Binder design against a beta/gamma crystallin

A surface made of strand edges and loops poses a mixed chemical problem. Its exposed nonpolar side chains need covering, its backbone groups need hydrogen-bond partners if they lose their water, and its charges must be paired or left solvated. The site considered here lay on a beta/gamma crystallin from Hyphomicrobiales, and the binder was a helical miniprotein of 68 residues. All structures and binding effects described are computed estimates, which only experiments could confirm.

Target sequence: MMIRSLLIALLLLVSLPQTATANTLTAREVQNEMLNKTIVTHRFGMRVTMRYLPGGVVSAKALLGSVDGTWRARGNQICSTFPRGPAKGTSCVSFKRNGDKRYISSEGVRFRVVD

Starting binder: MENESLFDIYDEIEEDLKKNPKEPGKIFEKYFKRFIKNRGIKDEKEIKKYKKGFRAVFADMYEKVKKQ

Here is the predicted structure of the unmutated complex.
Amino acid sequence: MMIRSLLIALLLLVSLPQTATANTLTAREVQNEMLNKTIVTHRFGMRVTMRYLPGGVVSAKALLGSVDGTWRARGNQICSTFPRGPAKGTSCVSFKRNGDKRYISSEGVRFRVVD
Amino acid sequence: MENESLFDIYDEIEEDLKKNPKEPGKIFEKYFKRFIKNRGIKDEKEIKKYKKGFRAVFADMYEKVKKQ
Repeated sequence: MMIRSLLIALLLLVSLPQTATANTLTAREVQNEMLNKTIVTHRFGMRVTMRYLPGGVVSAKALLGSVDGTWRARGNQICSTFPRGPAKGTSCVSFKRNGDKRYISSEGVRFRVVD
Repeated sequence: MENESLFDIYDEIEEDLKKNPKEPGKIFEKYFKRFIKNRGIKDEKEIKKYKKGFRAVFADMYEKVKKQ
């Protein structure tokens, strides 16, 4: 009797799998979910639209203007270089999943993919 | 340039802030007036919208220059 009750209790404990959000995107997930997509974020209170285009161009567009830079993949990171603006220089970021089509970069920037 | 971009003048603003760090307000007005003029923005509500965005980026630039 006691063994049957313990087995039933153990089965009930396994009945509620906790959905784990995938943390850091893999290289394949970055390629499939971030590249050639319209990415929206906010910086300085303004909407910024970005795309990682085929051929290694990254575009960033906002109210105050636009800038193109270069990007390359480095494992599960995207390394981007902008020639001017507040993000001038080179940075490499990875991405964590934060909901459906929503991500947080390794620098703490929230992104949404809108297409 | 047909449409002035803050990204195109960013380095120029940064250099002026380094040369004249005690009067950031004059530097702000100089570049914001130029930006608005080159964009042809005349509507007062639009000017306020652009000024808010321009001020936020400018404040970040000024803080970065002060850390040097």

The target offered M46, G65, S66 and V67 on strands, and F44, L63, L64, R84, G85, P86 and K88 on loops. Each variant was made from the best design so far, called the parent, and compared with it.

1. The first variant combined F7L in helix 1 with F54L in helix 3. The binder's F7 had rested against target G65, S66, V67, R84, G85 and P86, while its F54 only grazed target L64. The variant ranked far lower, and the starting design remained the parent. No reliable bound arrangement emerged. Leucine lacks the broad face of a phenyl ring, so lost coverage at position 7 was a plausible cause, although F54L could also have contributed.

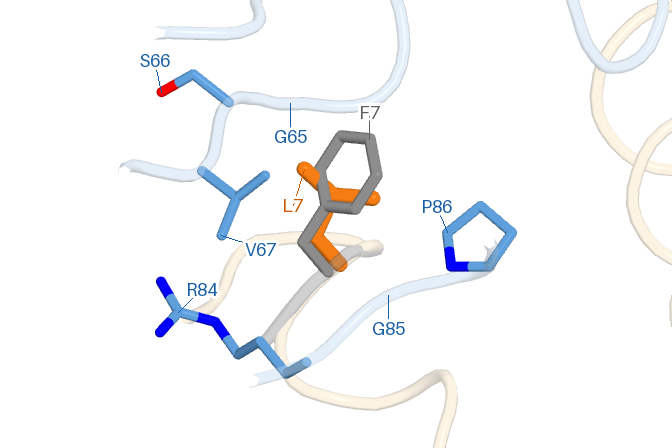
F7L is shown near target G65 to V67 and R84 to P86, with the old side chain gray, the new one orange and target residues blue. Throughout, dashed lines are the polar contacts of just the one model drawn; the text follows the consensus of the predictions, so the two can differ.

2. L6F and D8E were made together in helix 1. The binder's L6 had packed against target L64 and shared a backbone hydrogen bond with it, and D8 had brushed target R84. Predicted binding was essentially unchanged, and neither replacement was kept. F6 preserved both interactions, while E8 stayed marginal. Position 6 apparently had room for a larger nonpolar group.

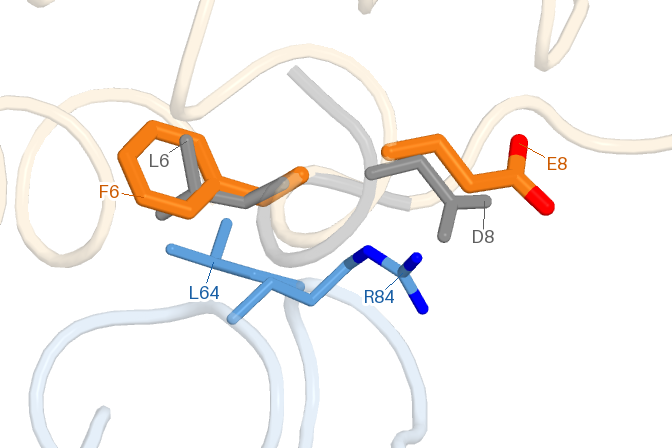
L6F and D8E are shown with target L64 and R84.

3. F54Y added a hydroxyl to a binder ring that lay at the fringe of target L64. It was predicted to impair binding and was dropped. Y54 touched L64 just as lightly, and elsewhere the binder's D8 came to rest against target R84. The contacts did not explain the loss, though a hydroxyl can be costly in nonpolar surroundings.

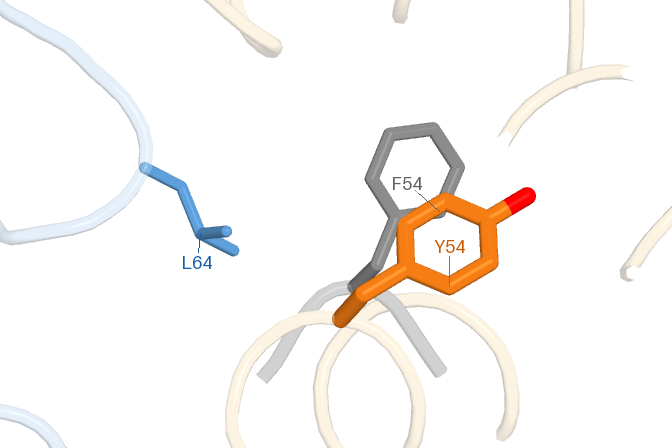
F54Y is shown beside target L64.

4. Y50H and E63Q both changed helix 3. The binder's Y50 had leaned on target L63, whereas its E63 had no lasting contact with the target. The pair was predicted to stabilize the complex, and this variant became the parent. H50 reached both L63 and L64, and the binder's R39 added packing against L64, while Q63 remained uninvolved. The smaller ring may have fitted the leucine loop more closely. Removing a negative charge could also have mattered, and neither replacement was tested alone.

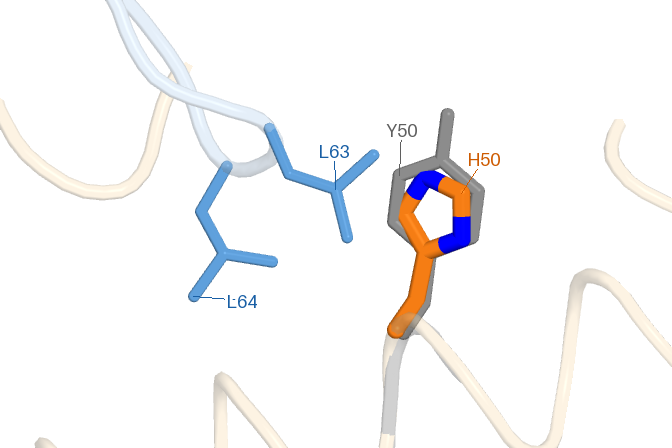
Y50H is shown with target L63 and L64.

5. D11E lengthened the helix 1 residue that formed a salt bridge with target K88, and V57A shortened a helix 3 residue that pressed against target F44. The result was a large predicted loss, so the parent stood. The variant could not be placed on the target with confidence. Alanine might have left a gap beside F44, or glutamate might have altered the ion pair, and this variant could not separate the two.

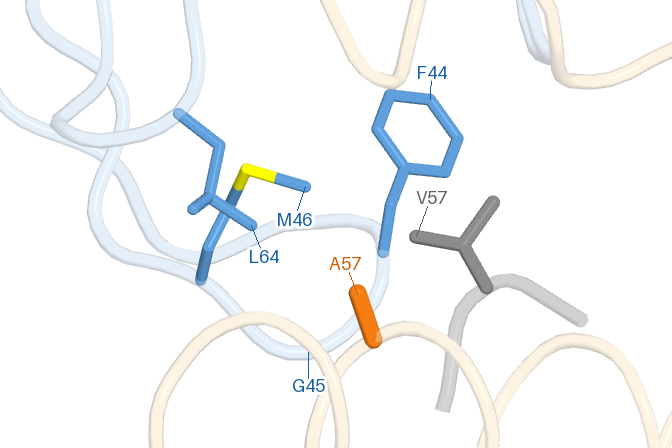
V57A is shown among target F44, G45, M46 and L64.

6. L6R put a charged side chain where the binder's leucine had covered target L64. This was predicted to destabilize the complex severely and was discarded. No dependable binding mode was found. Since phenylalanine had been tolerated here, bulk alone was an unlikely cause. More probably, the guanidinium group was ill suited to a nonpolar contact close to the target's positively charged R84.

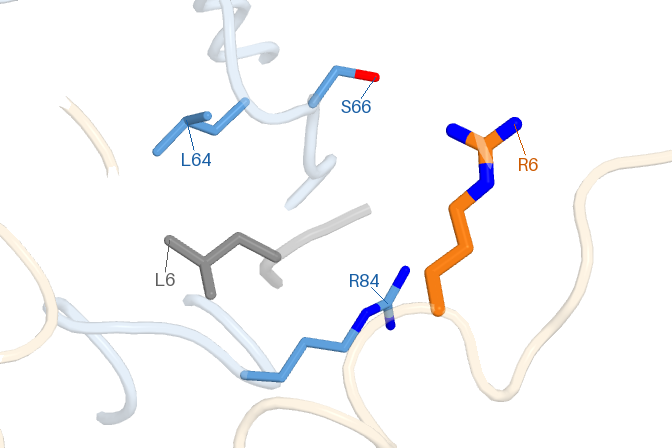
L6R, laid onto the parent's pose, is shown with target L64, S66 and R84.

7. K64R exchanged one basic residue for another in helix 3. The binder's K64 had hydrogen-bonded to the backbone of target P86 in the starting design, but only skimmed it in the current parent. The variant ranked level with the parent, which was retained. R64 was equally peripheral, suggesting that either long cation could sit at this edge.

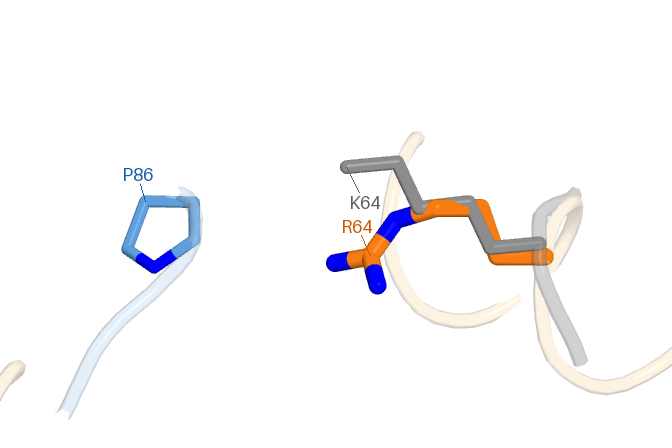
K64R is shown near target P86.

8. V57D replaced the binder's valine against target F44 with a carboxylate of similar size. The variant ranked much lower and was set aside. It yielded no trustworthy model of the complex. Aspartate would probably have had to shed water among the target's F44, M46 and L64, none of which could compensate its charge.

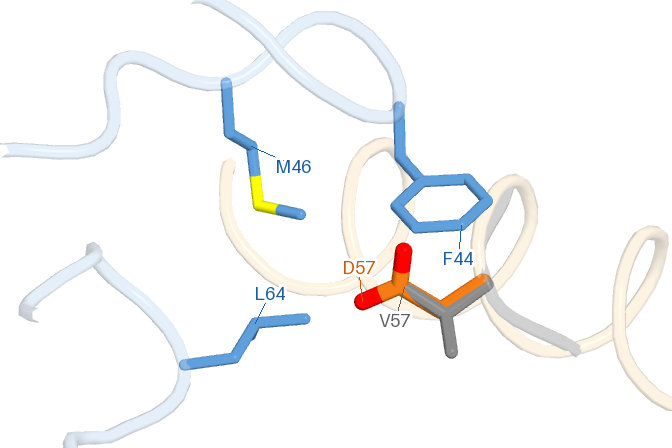
V57D, laid onto the parent's pose, is shown with target F44, M46 and L64.

9. D8E was paired with Y10H in helix 1. In this parent the binder's D8 formed a salt bridge with target R84, and Y10 lay against target G85 and P86. A predicted loss followed, leaving the parent in place. E8 still touched R84 but without the salt bridge, and H10 kept the tyrosine's partners. D8E had been tolerated in variant 2, when there was no bridge to lose, so either the broken ion pair or the smaller ring could have been responsible here.

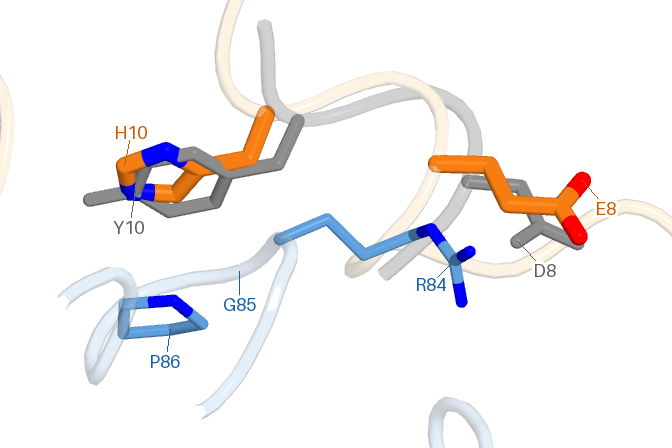
Y10H and D8E are shown with target R84, G85 and P86.

10. V57M placed a longer, unbranched nonpolar chain at the binder's contact with target F44. It was predicted to impair binding greatly and was not kept. M57 still packed against F44, so the contacts alone gave no explanation. Together with V57D, the result suggested that this position was selective for shape as well as for nonpolar character.

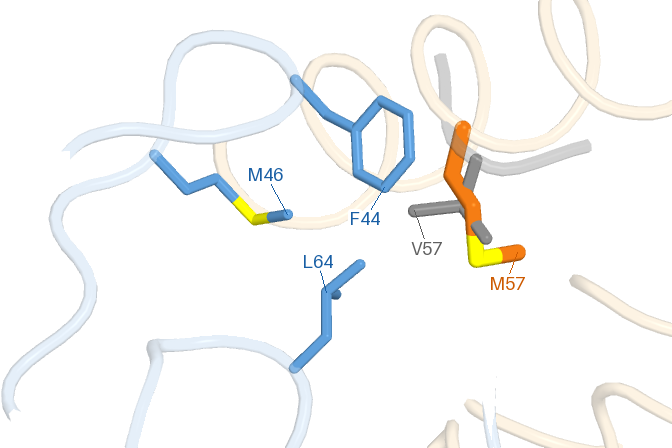
V57M is shown with target F44, M46 and L64.

11. E4M removed a charge from the binder's N-terminal loop, where E4 had made only glancing contact with target L64. The variant ranked far below the parent and was abandoned. M4 was just as marginal, yet the interface changed elsewhere. The binder's A56 and V57 left target F44, its H50 left L64, and F7 and V57 met target M46 instead. The loss may have reflected this shift, although why a peripheral replacement produced it was unclear.

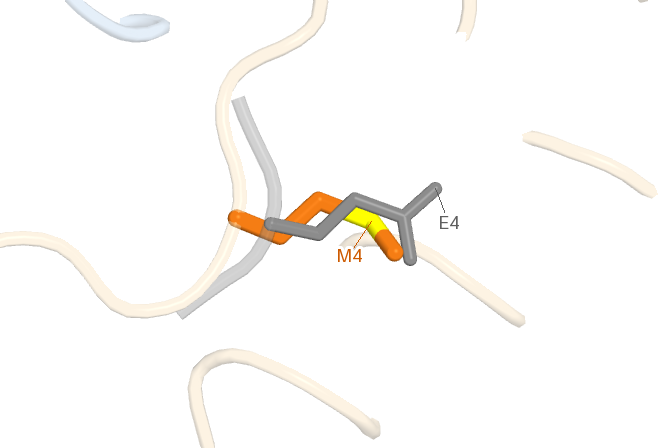
E4M is shown with no target residue close enough to be drawn.

12. D8E was next combined with Y10F, altering the binder's salt bridge to target R84 and removing the hydroxyl from the ring that lay on target G85 and P86. The pair was predicted to destabilize the complex strongly, and the parent was unchanged. No convincing docked structure resulted. Variant 9 shared D8E and lost less, which hinted that a polar group on the ring at position 10 was useful. Neither replacement of Y10 was tested alone, however.

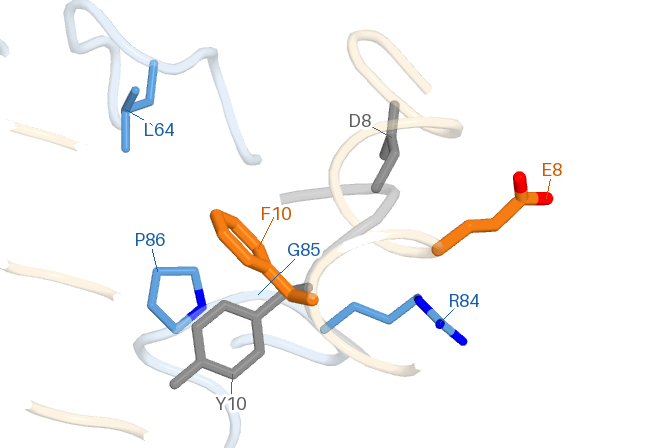
Y10F and D8E are shown with target L64, R84, G85 and P86.

13. F7L was combined with K64Q. The binder's F7 had spanned the target's G65 to V67 strand and R84 to P86 loop, while its K64 scarcely reached P86. The predicted loss was large, and both replacements were dropped. The binding mode was again uncertain. Two variants sharing F7L had now behaved alike, pointing toward a need for the ring without isolating it.

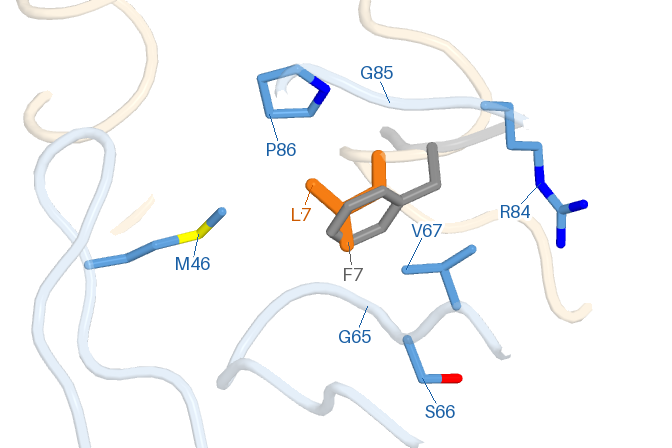
F7L is shown with target M46, G65 to V67 and R84 to P86.

14. D60E added a methylene to a helix 3 residue of the binder that sat against target F44. The variant ranked much lower and was not carried forward. E60 kept both the charge and the contact with F44, leaving the loss unexplained. The longer chain may have placed its carboxylate less favorably beside the ring.

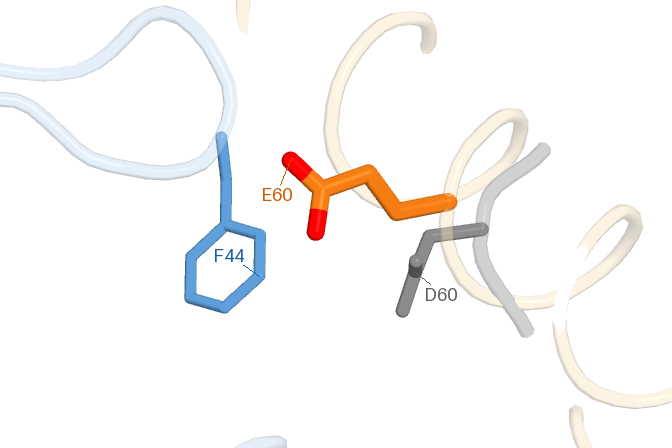
D60E is shown beside target F44.

15. L6I and F7Y changed neighboring binder residues, the leucine paired with target L64 and the ring lying between the target's strand and loop. Together they were predicted to impair binding severely, so the parent stood. I6 lost the backbone hydrogen bond and only grazed L64 and G65. Y7 touched V67, R84 and G85 and made a hydrogen bond involving backbone with R84, but gave up G65, S66 and P86. The binder's D11 switched from target K88 to R84, and its R39 stopped packing against L64, while F54 gained L64 and V57 gained P86. Accommodating the hydroxyl might have displaced the binder, but the branching of isoleucine was also a possible cause.

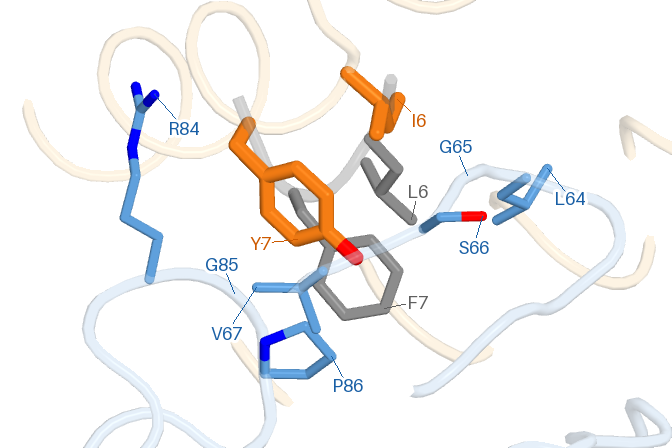
F7Y and L6I are shown with target L64 to V67 and R84 to P86.

16. G53P introduced a proline into helix 3, where the binder's glycine had made slight contact with target M46 and L64. The replacement was predicted to improve binding, and the variant became the parent. P53 packed against both residues, and the adjacent F54 now also settled against L64. Proline often disturbs a helix, but here its compact nonpolar ring probably filled space that glycine had left empty. It may also have stiffened the backbone in a suitable shape.

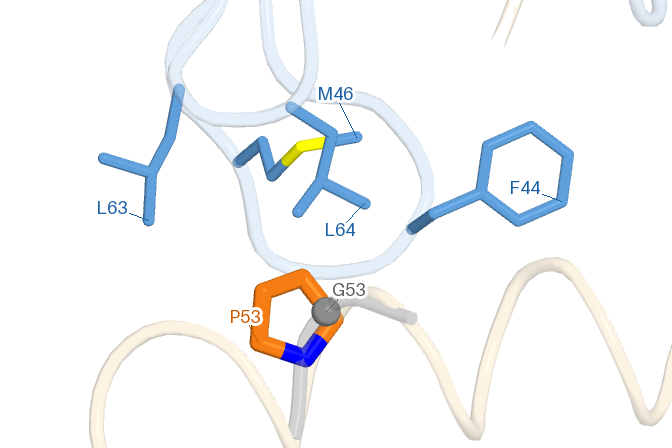
G53P is shown with target F44, M46, L63 and L64.

17. L6I and V57I put isoleucine at the binder's contacts with target L64 and F44, respectively. There was no appreciable predicted change, and the parent was kept. I6 retained its packing and backbone hydrogen bond, and I57 stayed against F44. This tolerance made F7Y the likelier cause of the loss in variant 15, although the parents differed.

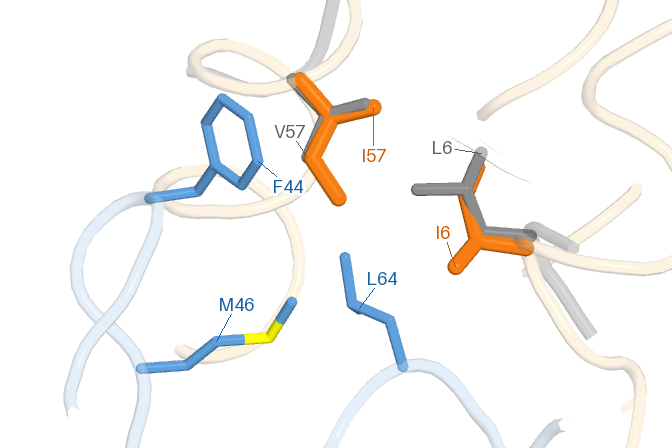
V57I and L6I are shown with target F44, M46 and L64.

18. V57I was made alone, enlarging the binder's side chain against target F44 by one carbon. It ranked about equal to the parent and was not adopted. I57 preserved the contact, so variant 17 had probably not concealed opposing effects. Isoleucine shares the beta branching of valine, which may explain why it fitted where methionine had not.

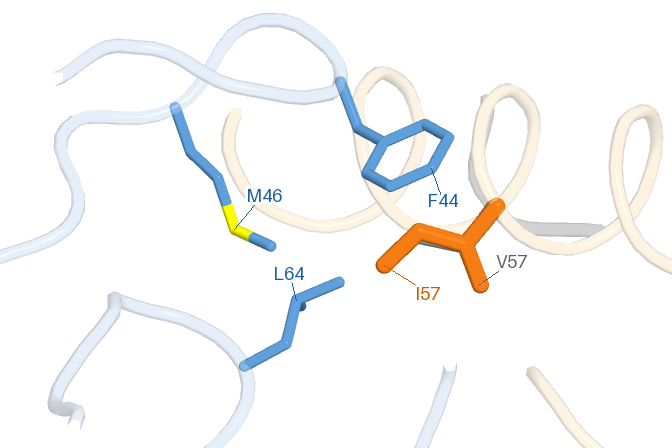
V57I is shown with target F44, M46 and L64.

19. D11P replaced the helix 1 aspartate that formed the binder's salt bridge with target K88. Predicted binding stayed about the same, and the parent remained. P11 had no persistent target contact, while the binder's K64 regained a hydrogen bond to the backbone of target P86. The salt bridge was either of modest value or offset by that bond. This shifted suspicion for variant 5 toward V57A, without settling the matter.

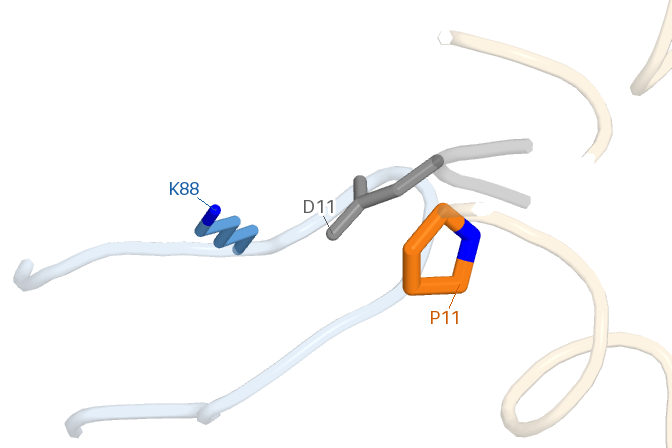
D11P is shown with target K88.

The best design overall was variant 16, carrying Y50H, E63Q and G53P. It ranked far higher than the start, and its interface was predicted with confidence.

Final binder: MENESLFDIYDEIEEDLKKNPKEPGKIFEKYFKRFIKNRGIKDEKEIKKHKKPFRAVFADMYQKVKKQ

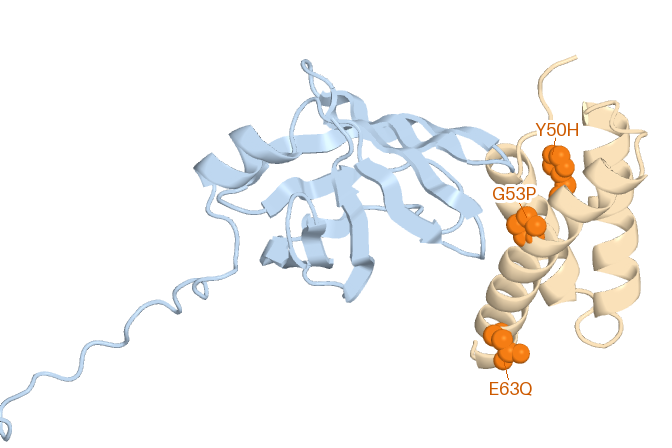
The final complex is shown with the target pale blue, the binder pale orange and the side chains that differ from the start as orange spheres.

The predictions favored close, mostly nonpolar coverage of the target's L63 and L64. The binder supplied this through F35, R39, K49, H50, P53 and F54, with P53 also covering target M46 and R39 bonding to the backbone of the leucine loop. Binder position 6, whose backbone paired with L64, accepted leucine, isoleucine or phenylalanine. Against target F44, the favored arrangement was a beta-branched nonpolar residue at binder position 57, flanked by A56 and the short D60. Across the target's strand and its R84 to P86 loop, the predictions favored keeping binder F7, Y10 and the D8 salt bridge, although that evidence came from paired replacements. The salt bridge to target K88 appeared more dispensable. The predictions argued against arginine at binder position 6, aspartate or methionine at 57, tyrosine at 54, glutamate at 60 and methionine in place of the peripheral E4.